The target is an LXG domain-containing protein from Lapidilactobacillus.

Target sequence, possibly a single domain of the protein: MANKLQQKAMRYGTTINQVIEQTEKMQETLDPMFKELKEKMVDQELDDLALDRYNEIRQGFAAGTQTYTELLRQLNQAQAPARLMGNHHSLVNAFSDFVKGCQAMTDSLHEDQTIDEGQFAQAEKDQDDATERLSKYLTKIGAFA

Starting minibinder sequence: MKEKEKEKSFPSRLTKEELAEIILSFALSIIKFMLSDGDDGDVNIEEIEEFISESLSVIVRILQ

Predicted structure:
Amino acid sequence: MANKLQQKAMRYGTTINQVIEQTEKMQETLDPMFKELKEKMVDQELDDLALDRYNEIRQGFAAGTQTYTELLRQLNQAQAPARLMGNHHSLVNAFSDFVKGCQAMTDSLHEDQTIDEGQFAQAEKDQDDATERLSKYLTKIGAFA
Amino acid sequence: MKEKEKEKSFPSRLTKEELAEIILSFALSIIKFMLSDGDDGDVNIEEIEEFISESLSVIVRILQ
């Protein structure tokens, strides 16, 4: 009885730890690519970016979005202890919105080295809003007890 | 050379140090949750030690 509740809580904790770590690790890979691309966009110098570098960034964003989609699946399948279920559901919703933002940003990068800048900007805002909610719910779960 | 936390897209609001604190607080919360249920007949200390060790390993990797 207590052993089963202990194992459930520990497996949930392990899952959350893994999601946090893998998300941070992917961010370290993607952040320099995002900054490079955004600087070229803001300065209207996208044509100065070599096509193979632009495609490398597109592939990076696509692979990152796929990684976040898999992490969302793992988070969705995680079995939170009963007292954490509300905060967990909110965390899952925020992560889902973050993934949607990542997908929209990836889609804004066209094969012909043009960018839908309105879609890119909206996607950036959506990711920022979702990240703020992620921080809020991670903090609430971590402070629970 | 890595740009620090304030400008990261995800999780852009938290430093590595804050993430480590969250993971530690979360681990303690999980342990307290299990102990506060009032049934201490079959608490498995070895599993708790493994969870703590795993959580610390994640923290070390994040802070690198």
């Amino acid at each position: 009885m207590a052993n089963k509740l202990q194992q459930k809580a520990m497996r949930y904790g392990t899952t959350i730890n893994q999601v946090i770590e893998q998300t941070e690790k992917m961010q370290e890979t993607l952040d320099p690519m995002f900054k490079e691309l955004k600087e070229k966009m803001v300065d209207q110098e996208l044509d100065d970016l070599a096509l193979d570098r632009y495609n490398e960034i597109r592939q990076g964003f696509a692979a990152g979005t796929q990684t976040y989609t898999e992490l969302l699946r793992q988070l969705n399948q995680a079995q939170a202890p009963a007292r954490l279920m509300g905060n967990h559901h909110s965390l899952v919703n925020a992560f889902s919105d973050f993934v949607k933002g990542c997908q929209a940003m990836t889609d804004s990068l066209h094969e012909d080295q043009t960018i839908d800048e309105g879609q890119f900007a909206q996607a950036e805002k959506d990711q920022d809003d979702a990240t703020e909610r992620l921080s809020k719910y991670l903090t609430k779960i971590g402070a629970f007890a | 050379m890595k740009e620090k936390e304030k400008e990261k897209s995800f999780p852009s609001r938290l430093t590595k140090e804050e993430l480590a604190e969250i993971i530690l607080s979360f681990a303690l919360s999980i342990i307290k949750f299990m102990l506060s249920d009032g049934d201490d007949g079959d608490v498995n200390i070895e599993e708790i030690e493994e969870f703590i060790s795993e959580s610390l390993s994640v923290i070390v990797r994040i802070l690198q």

All structures here are computational predictions, and each outcome is calculated from the modelled interface rather than measured.

Trial 1 introduces p.Lys16Gln/p.Met34Gln into helix 1 of the starting binder, the initial template, and predicted affinity decreases. In the template, Lys16 forms a salt bridge with target Glu28, while Met34 lies against target Gln6, Ala9 and Met10. The variant cannot be placed reliably, so its contacts are unknown. Loss of the charge, the hydrophobic side chain or both could be responsible, and neither mutation is kept.

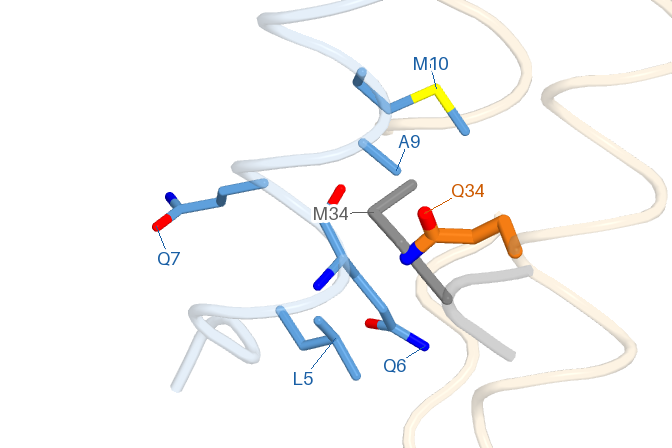
The p.Met34Gln site, with the old side chain in gray, the new one in orange and target Leu5, Gln6, Gln7, Ala9 and Met10 in blue. The close-ups each come from a single predicted structure, whose polar contacts are dashed; some don't hold up in repeat predictions, and the text doesn't count them.

In trial 2, p.Glu47Ala leaves predicted affinity essentially unchanged. Glu47 in helix 2 rests on target Met10, which the shorter alanine hardly reaches. Binder Asp37 also loses its salt bridge to target Arg83 while meeting target Leu5. The glutamate appears dispensable, and the template stands.

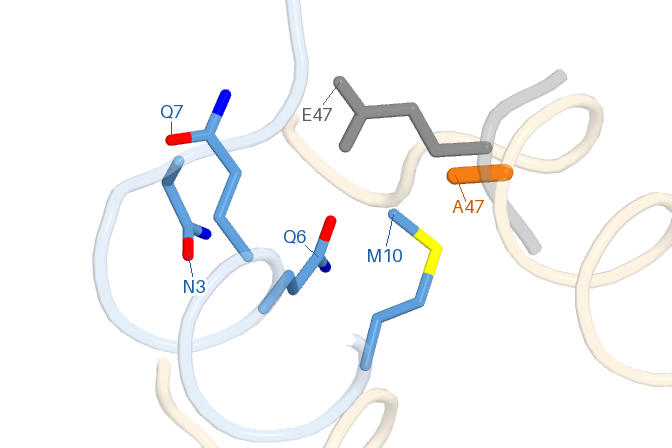
The p.Glu47Ala site with target Asn3, Gln6, Gln7 and Met10.

Trial 3 tests p.Phe10Tyr/p.Glu47Lys, with little effect on predicted affinity. Loop residue Phe10 has no consistent partner, whereas Tyr10 settles among target Leu30, Phe34, Phe61 and Met105 and hydrogen-bonds to target Gln127. Lys47 still contacts target Met10 despite the charge reversal. The added contacts bring no evident benefit, and the pair is dropped.

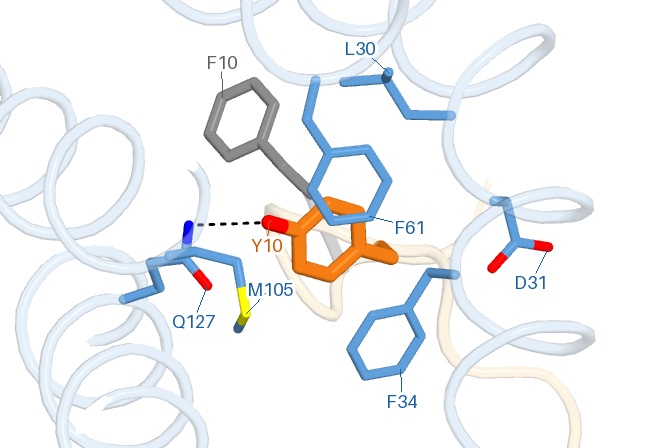
The p.Phe10Tyr site with target Leu30, Phe34, Phe61, Met105 and Gln127, with the old binder superimposed on the new pose.

With p.Leu19Met in trial 4, predicted affinity holds steady. Leu19 in helix 1 touches target Ile20 and Glu24, and methionine keeps only the Ile20 contact. Either hydrophobic side chain seems adequate, and leucine stays.

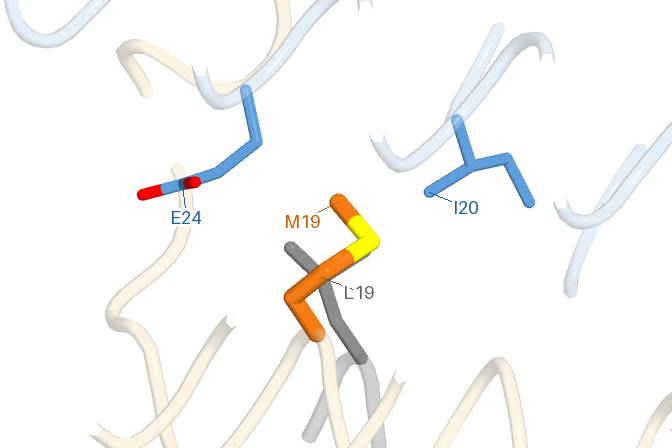
The p.Leu19Met site with target Ile20 and Glu24.

Trial 5 makes p.Pro11Gly, and predicted affinity is about the same. The loop proline sits against target Gln27, whereas glycine only grazes a patch that includes target Phe98, Gln127 and Thr131. Binder Ser12 takes over the Gln27 contact, perhaps compensating. The mutation is not adopted.

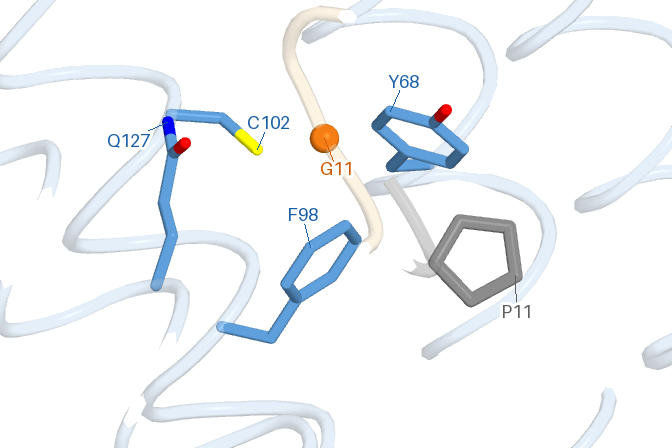
The p.Pro11Gly site with target Tyr68, Phe98, Cys102 and Gln127, with the old binder superimposed on the new pose.

In trial 6, p.Glu3Asp makes no appreciable difference to predicted affinity. Neither acidic residue engages the target consistently from this end of the binder's N-terminal loop, and the template is retained.

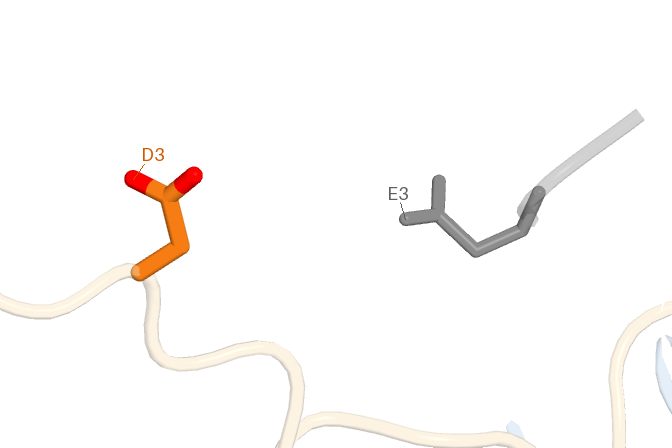
The p.Glu3Asp site, with the old binder superimposed on the new pose and no target residue near enough to draw.

Trial 7 combines p.Lys2His/p.Lys16Arg, and predicted affinity stays level. Loop position 2 lacks a stable partner with either residue. Arg16 preserves the positive charge and the salt bridge to target Glu28, which plausibly explains its tolerance. Neither mutation is carried forward.

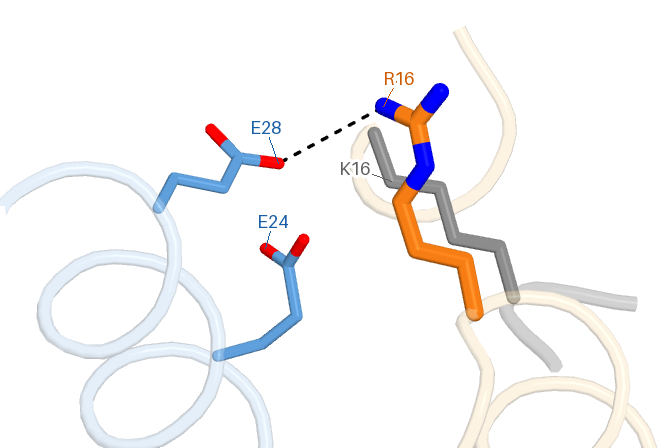
The p.Lys16Arg site with target Glu24 and Glu28.

Trial 8 introduces p.Asp37Asn, and predicted affinity increases. Asp37 in helix 1 forms a salt bridge with target Arg83, while the neutral asparagine merely brushes target Gln6. Along the same helix, Ile23 gains contact with target Asn17, and Ser25 gains a hydrogen bond to the backbone of target Gly142. The local contacts do not explain the gain, which may reflect a better seating of the helix. This variant becomes the template.

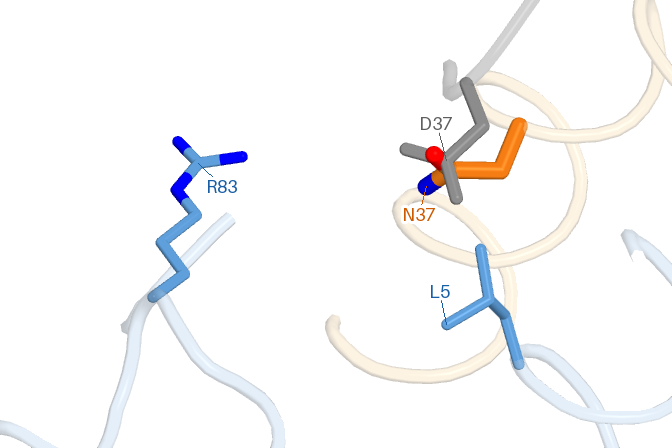
The p.Asp37Asn site with target Leu5 and Arg83.

In trial 9, p.Lys16Asp/p.Ile62Met decreases predicted affinity. Asp16 gives up the salt bridge to target Glu28 and brings a negative charge near target Glu24. In helix 2, Ile62 lies against target Glu21 and Glu24, but methionine only skims target Ile20. Repulsion is a likely contributor, although it cannot be separated from the lost packing. Both mutations are discarded.

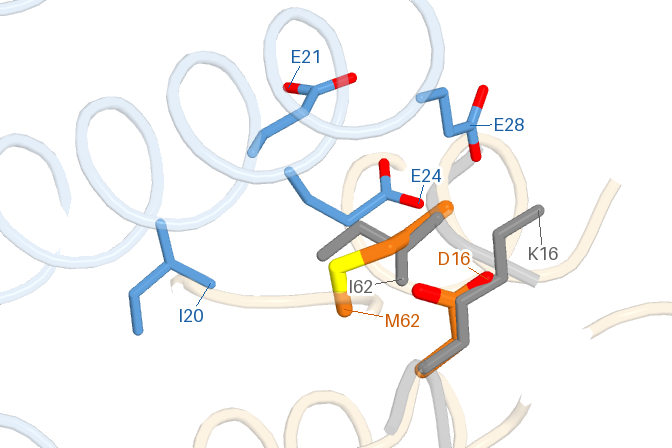
The p.Lys16Asp/p.Ile62Met sites with target Ile20, Glu21, Glu24 and Glu28.

Trial 10 tests p.Ile30Tyr/p.Glu47Asp, and predicted affinity decreases sharply. Ile30 in helix 1 fits against target Ala9 and Phe144, while Glu47 touches target Met10 and hydrogen-bonds to target Gln7. No trustworthy binding arrangement emerges for the variant. Because position 47 tolerated alanine and lysine earlier, crowding by the bulky tyrosine is the likelier cause, though this is not isolated. The template is unchanged.

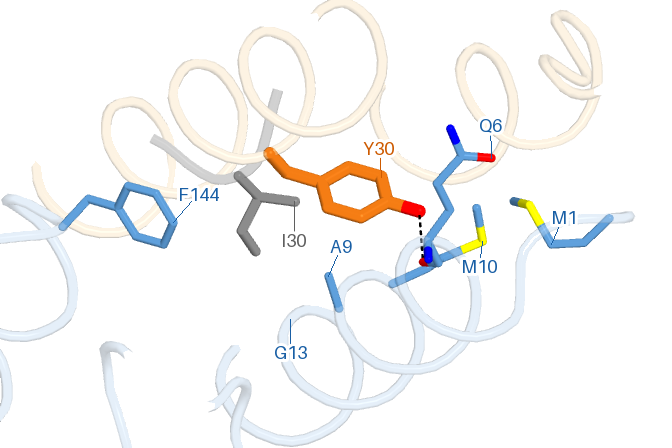
The p.Ile30Tyr site with target Gln6, Ala9, Met10, Gly13 and Phe144.

With p.Ser9Arg in trial 11, predicted affinity increases. The loop serine hydrogen-bonds to target Asp31, whereas arginine forms a salt bridge with target Glu24. A long, positive side chain probably suits this acidic stretch of target helix, although contacts along binder helix 1 also shift. Arg9 joins the template.

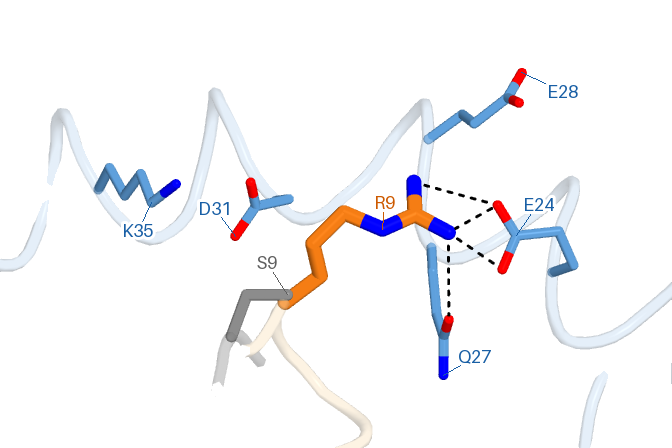
The p.Ser9Arg site with target Glu24, Gln27, Glu28, Asp31 and Lys35.

Trial 12 makes p.Phe51Tyr, leaving predicted affinity much as it was. Both rings reach from helix 2 to cover target Met10 and Gly13, and the added hydroxyl finds no new partner. Phenylalanine remains.

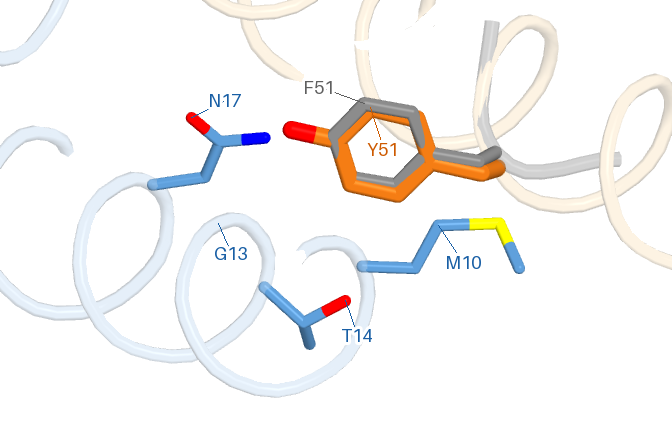
The p.Phe51Tyr site with target Met10, Gly13, Thr14 and Asn17.

In trial 13, p.Arg13Trp/p.Phe26Leu increases predicted affinity. Loop residue Arg13 forms a salt bridge with target Asp128; tryptophan instead spreads across target Thr23, Gln27, Thr131, Leu134 and Leu138 and hydrogen-bonds to target Glu24. In helix 1, Leu26 trades target Ala9, Tyr12 and Gly13 for Ile16 while keeping target Ile141, Gly142 and Phe144. Burial of the indole ring, an easier fit for leucine or both could account for the gain. The two are carried forward together.

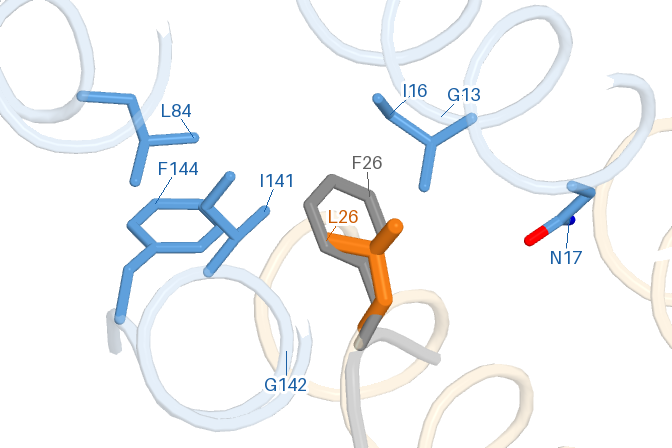
The p.Phe26Leu site with target Gly13, Ile16, Ile141, Gly142 and Phe144.

Trial 14 combines p.Ser29Val/p.Phe51Val, and predicted affinity decreases. Ser29 in helix 1 hydrogen-bonds to the backbone of target Gly142 and Ala145, which a valine side chain cannot do. Binder Ser25 and Leu26 also lose their hydrogen bonds to target Gly142, and Val51 reaches target Met10 but no longer Gly13. Either the looser hold on the target's C-terminal end or the missing ring may be to blame. Neither mutation is kept.

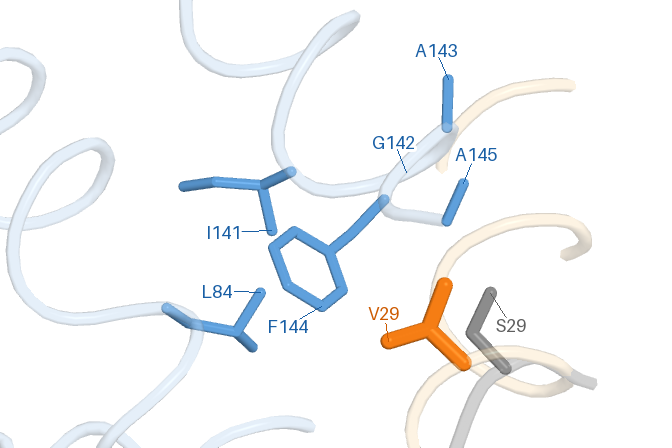
The p.Ser29Val site with target Leu84 and Ile141 through Ala145.

With p.Phe10Arg in trial 15, predicted affinity scarcely moves. In this template, Phe10 contacts a patch that includes target Phe34 and Met105. Arginine leaves those two residues but forms a hydrogen bond to target Gln127 and a salt bridge to target Asp128. Polar gains seem to offset hydrophobic losses, and the template stands.

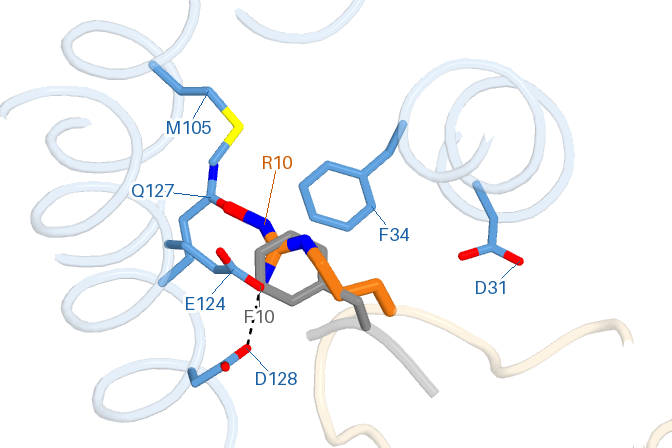
The p.Phe10Arg site with target Phe34, Met105, Glu124, Gln127 and Asp128.

Trial 16 introduces p.Pro11Gly/p.Asn44Asp, and predicted affinity increases. Pro11 rests on target Gln127, Asp128 and Thr131, whereas glycine makes a backbone hydrogen bond to Thr131. Binder Lys8 gains salt bridges to target Glu124 and Asp128 as binder Phe10 withdraws from them. Position 44, between the helices, touches target Met1 before and after. Glycine may let the loop rearrange, but it was neutral in trial 5, so the gain could depend on the intervening mutations or on Asp44. Both mutations enter the template.

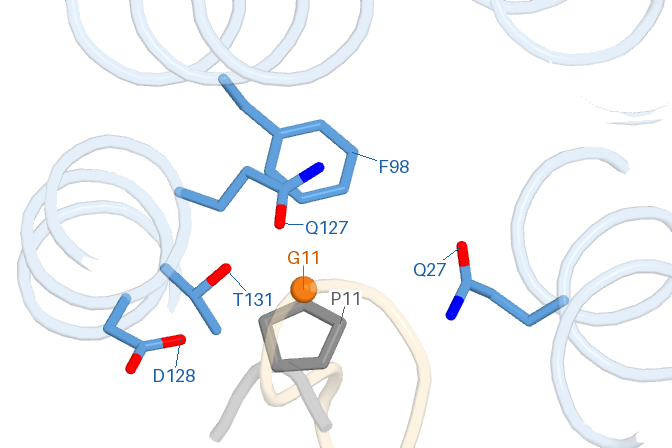
The p.Pro11Gly site with target Gln27, Phe98, Gln127, Asp128 and Thr131.

In trial 17, p.Ile30Thr/p.Phe51Tyr yields no clear change in predicted affinity. Thr30 keeps target Ala9 and Met10 but loses Phe144, and Tyr51 keeps target Met10 but loses Gly13. Threonine is compact and branched like isoleucine, which may be why it is accommodated. The pair is not adopted.

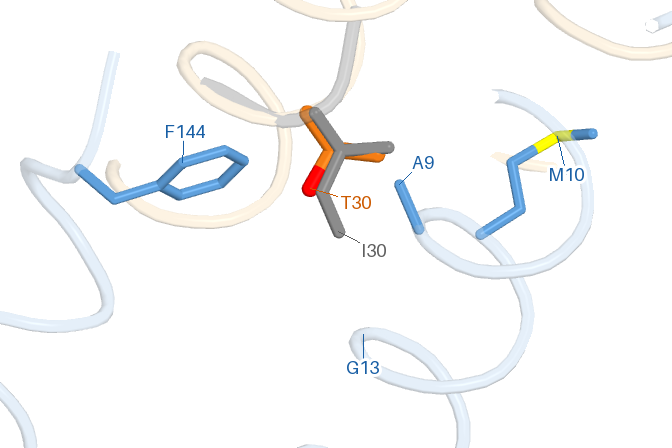
The p.Ile30Thr site with target Ala9, Met10, Gly13 and Phe144.

Trial 18 tests p.Ile23Leu/p.Ile30Thr, and predicted affinity is comparable to the template's. In helix 1, Leu23 holds target Ile20 but releases Asn17, while Thr30 retains only target Ala9. The lost contacts may be minor, or balanced by new ones such as binder Trp13 against target Phe98. Both isoleucines stay.

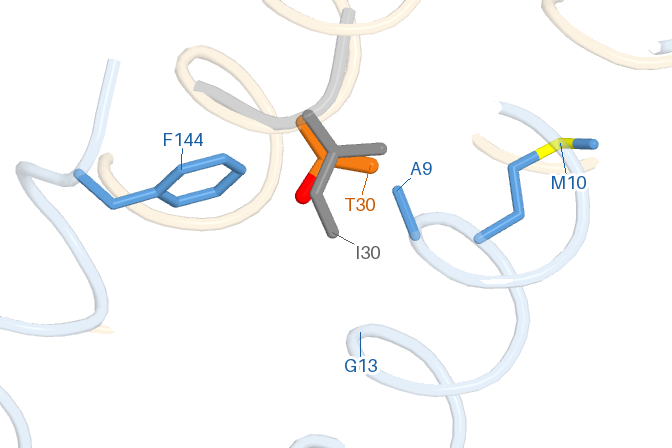
Target Ala9, Met10, Gly13 and Phe144 around the p.Ile30Thr site.

With p.Met34Val/p.Phe51Tyr in trial 19, predicted affinity is effectively unaltered. Val34 loses target Met10 but preserves both packing and a backbone hydrogen bond with target Gln6. Tyr51 still covers target Met10 and Gly13, so a smaller hydrophobic residue appears sufficient at position 34. The template is retained.

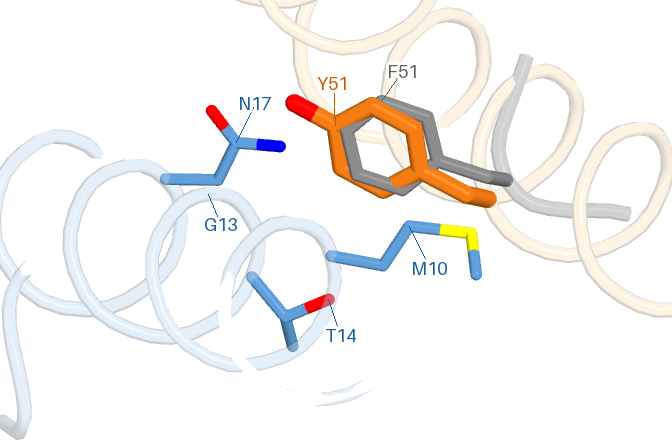
Target Met10, Gly13, Thr14 and Asn17 around the p.Phe51Tyr site.

The best design is the template from trial 16, carrying p.Ser9Arg/p.Pro11Gly/p.Arg13Trp/p.Phe26Leu/p.Asp37Asn/p.Asn44Asp. Its predicted affinity is far higher than that of the starting binder, and its interface is modelled with confidence.

Final sequence: MKEKEKEKRFGSWLTKEELAEIILSLALSIIKFMLSNGDDGDVDIEEIEEFISESLSVIVRILQ

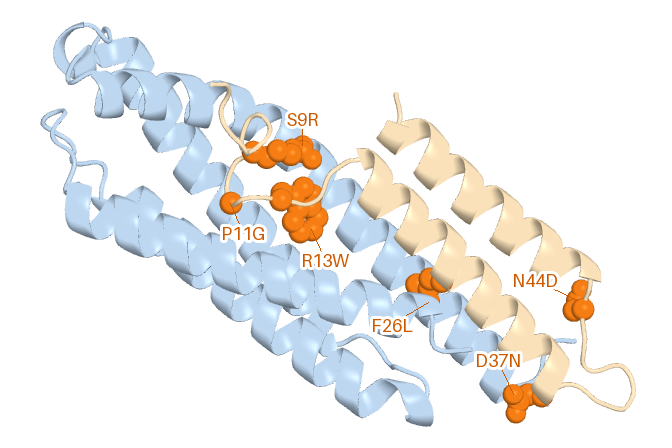
The final complex, with the target in pale blue, the binder in pale orange and side chains that differ from the start as orange spheres.

Against this target, the predictions favor a binder whose first helix presents a hydrophobic face, at positions 19, 22, 23, 26, 30, 33 and 34, to target Ala9, Met10, Ile16, Ile20, Leu138, Ile141 and Phe144. Serines at binder positions 25 and 29 add hydrogen bonds to the target's C-terminal backbone, and neutral asparagine is preferred to aspartate at 37. From helix 2, either phenylalanine or tyrosine at 51 covers target Met10.

The predictions also favor positive side chains at binder positions 9 and 16, facing target Glu24, Glu28 and Asp31, and possibly at 8, facing target Glu124 and Asp128. Binder Trp13 with Leu26, and Gly11 with Asp44, are supported as pairs, while positions 10 and 47 accept varied chemistry. The changes to avoid, each inferred from a double mutation, are loss or reversal of the positive charge at 16, a bulky ring at 30, and removal of the hydroxyl at 29 together with the ring at 51.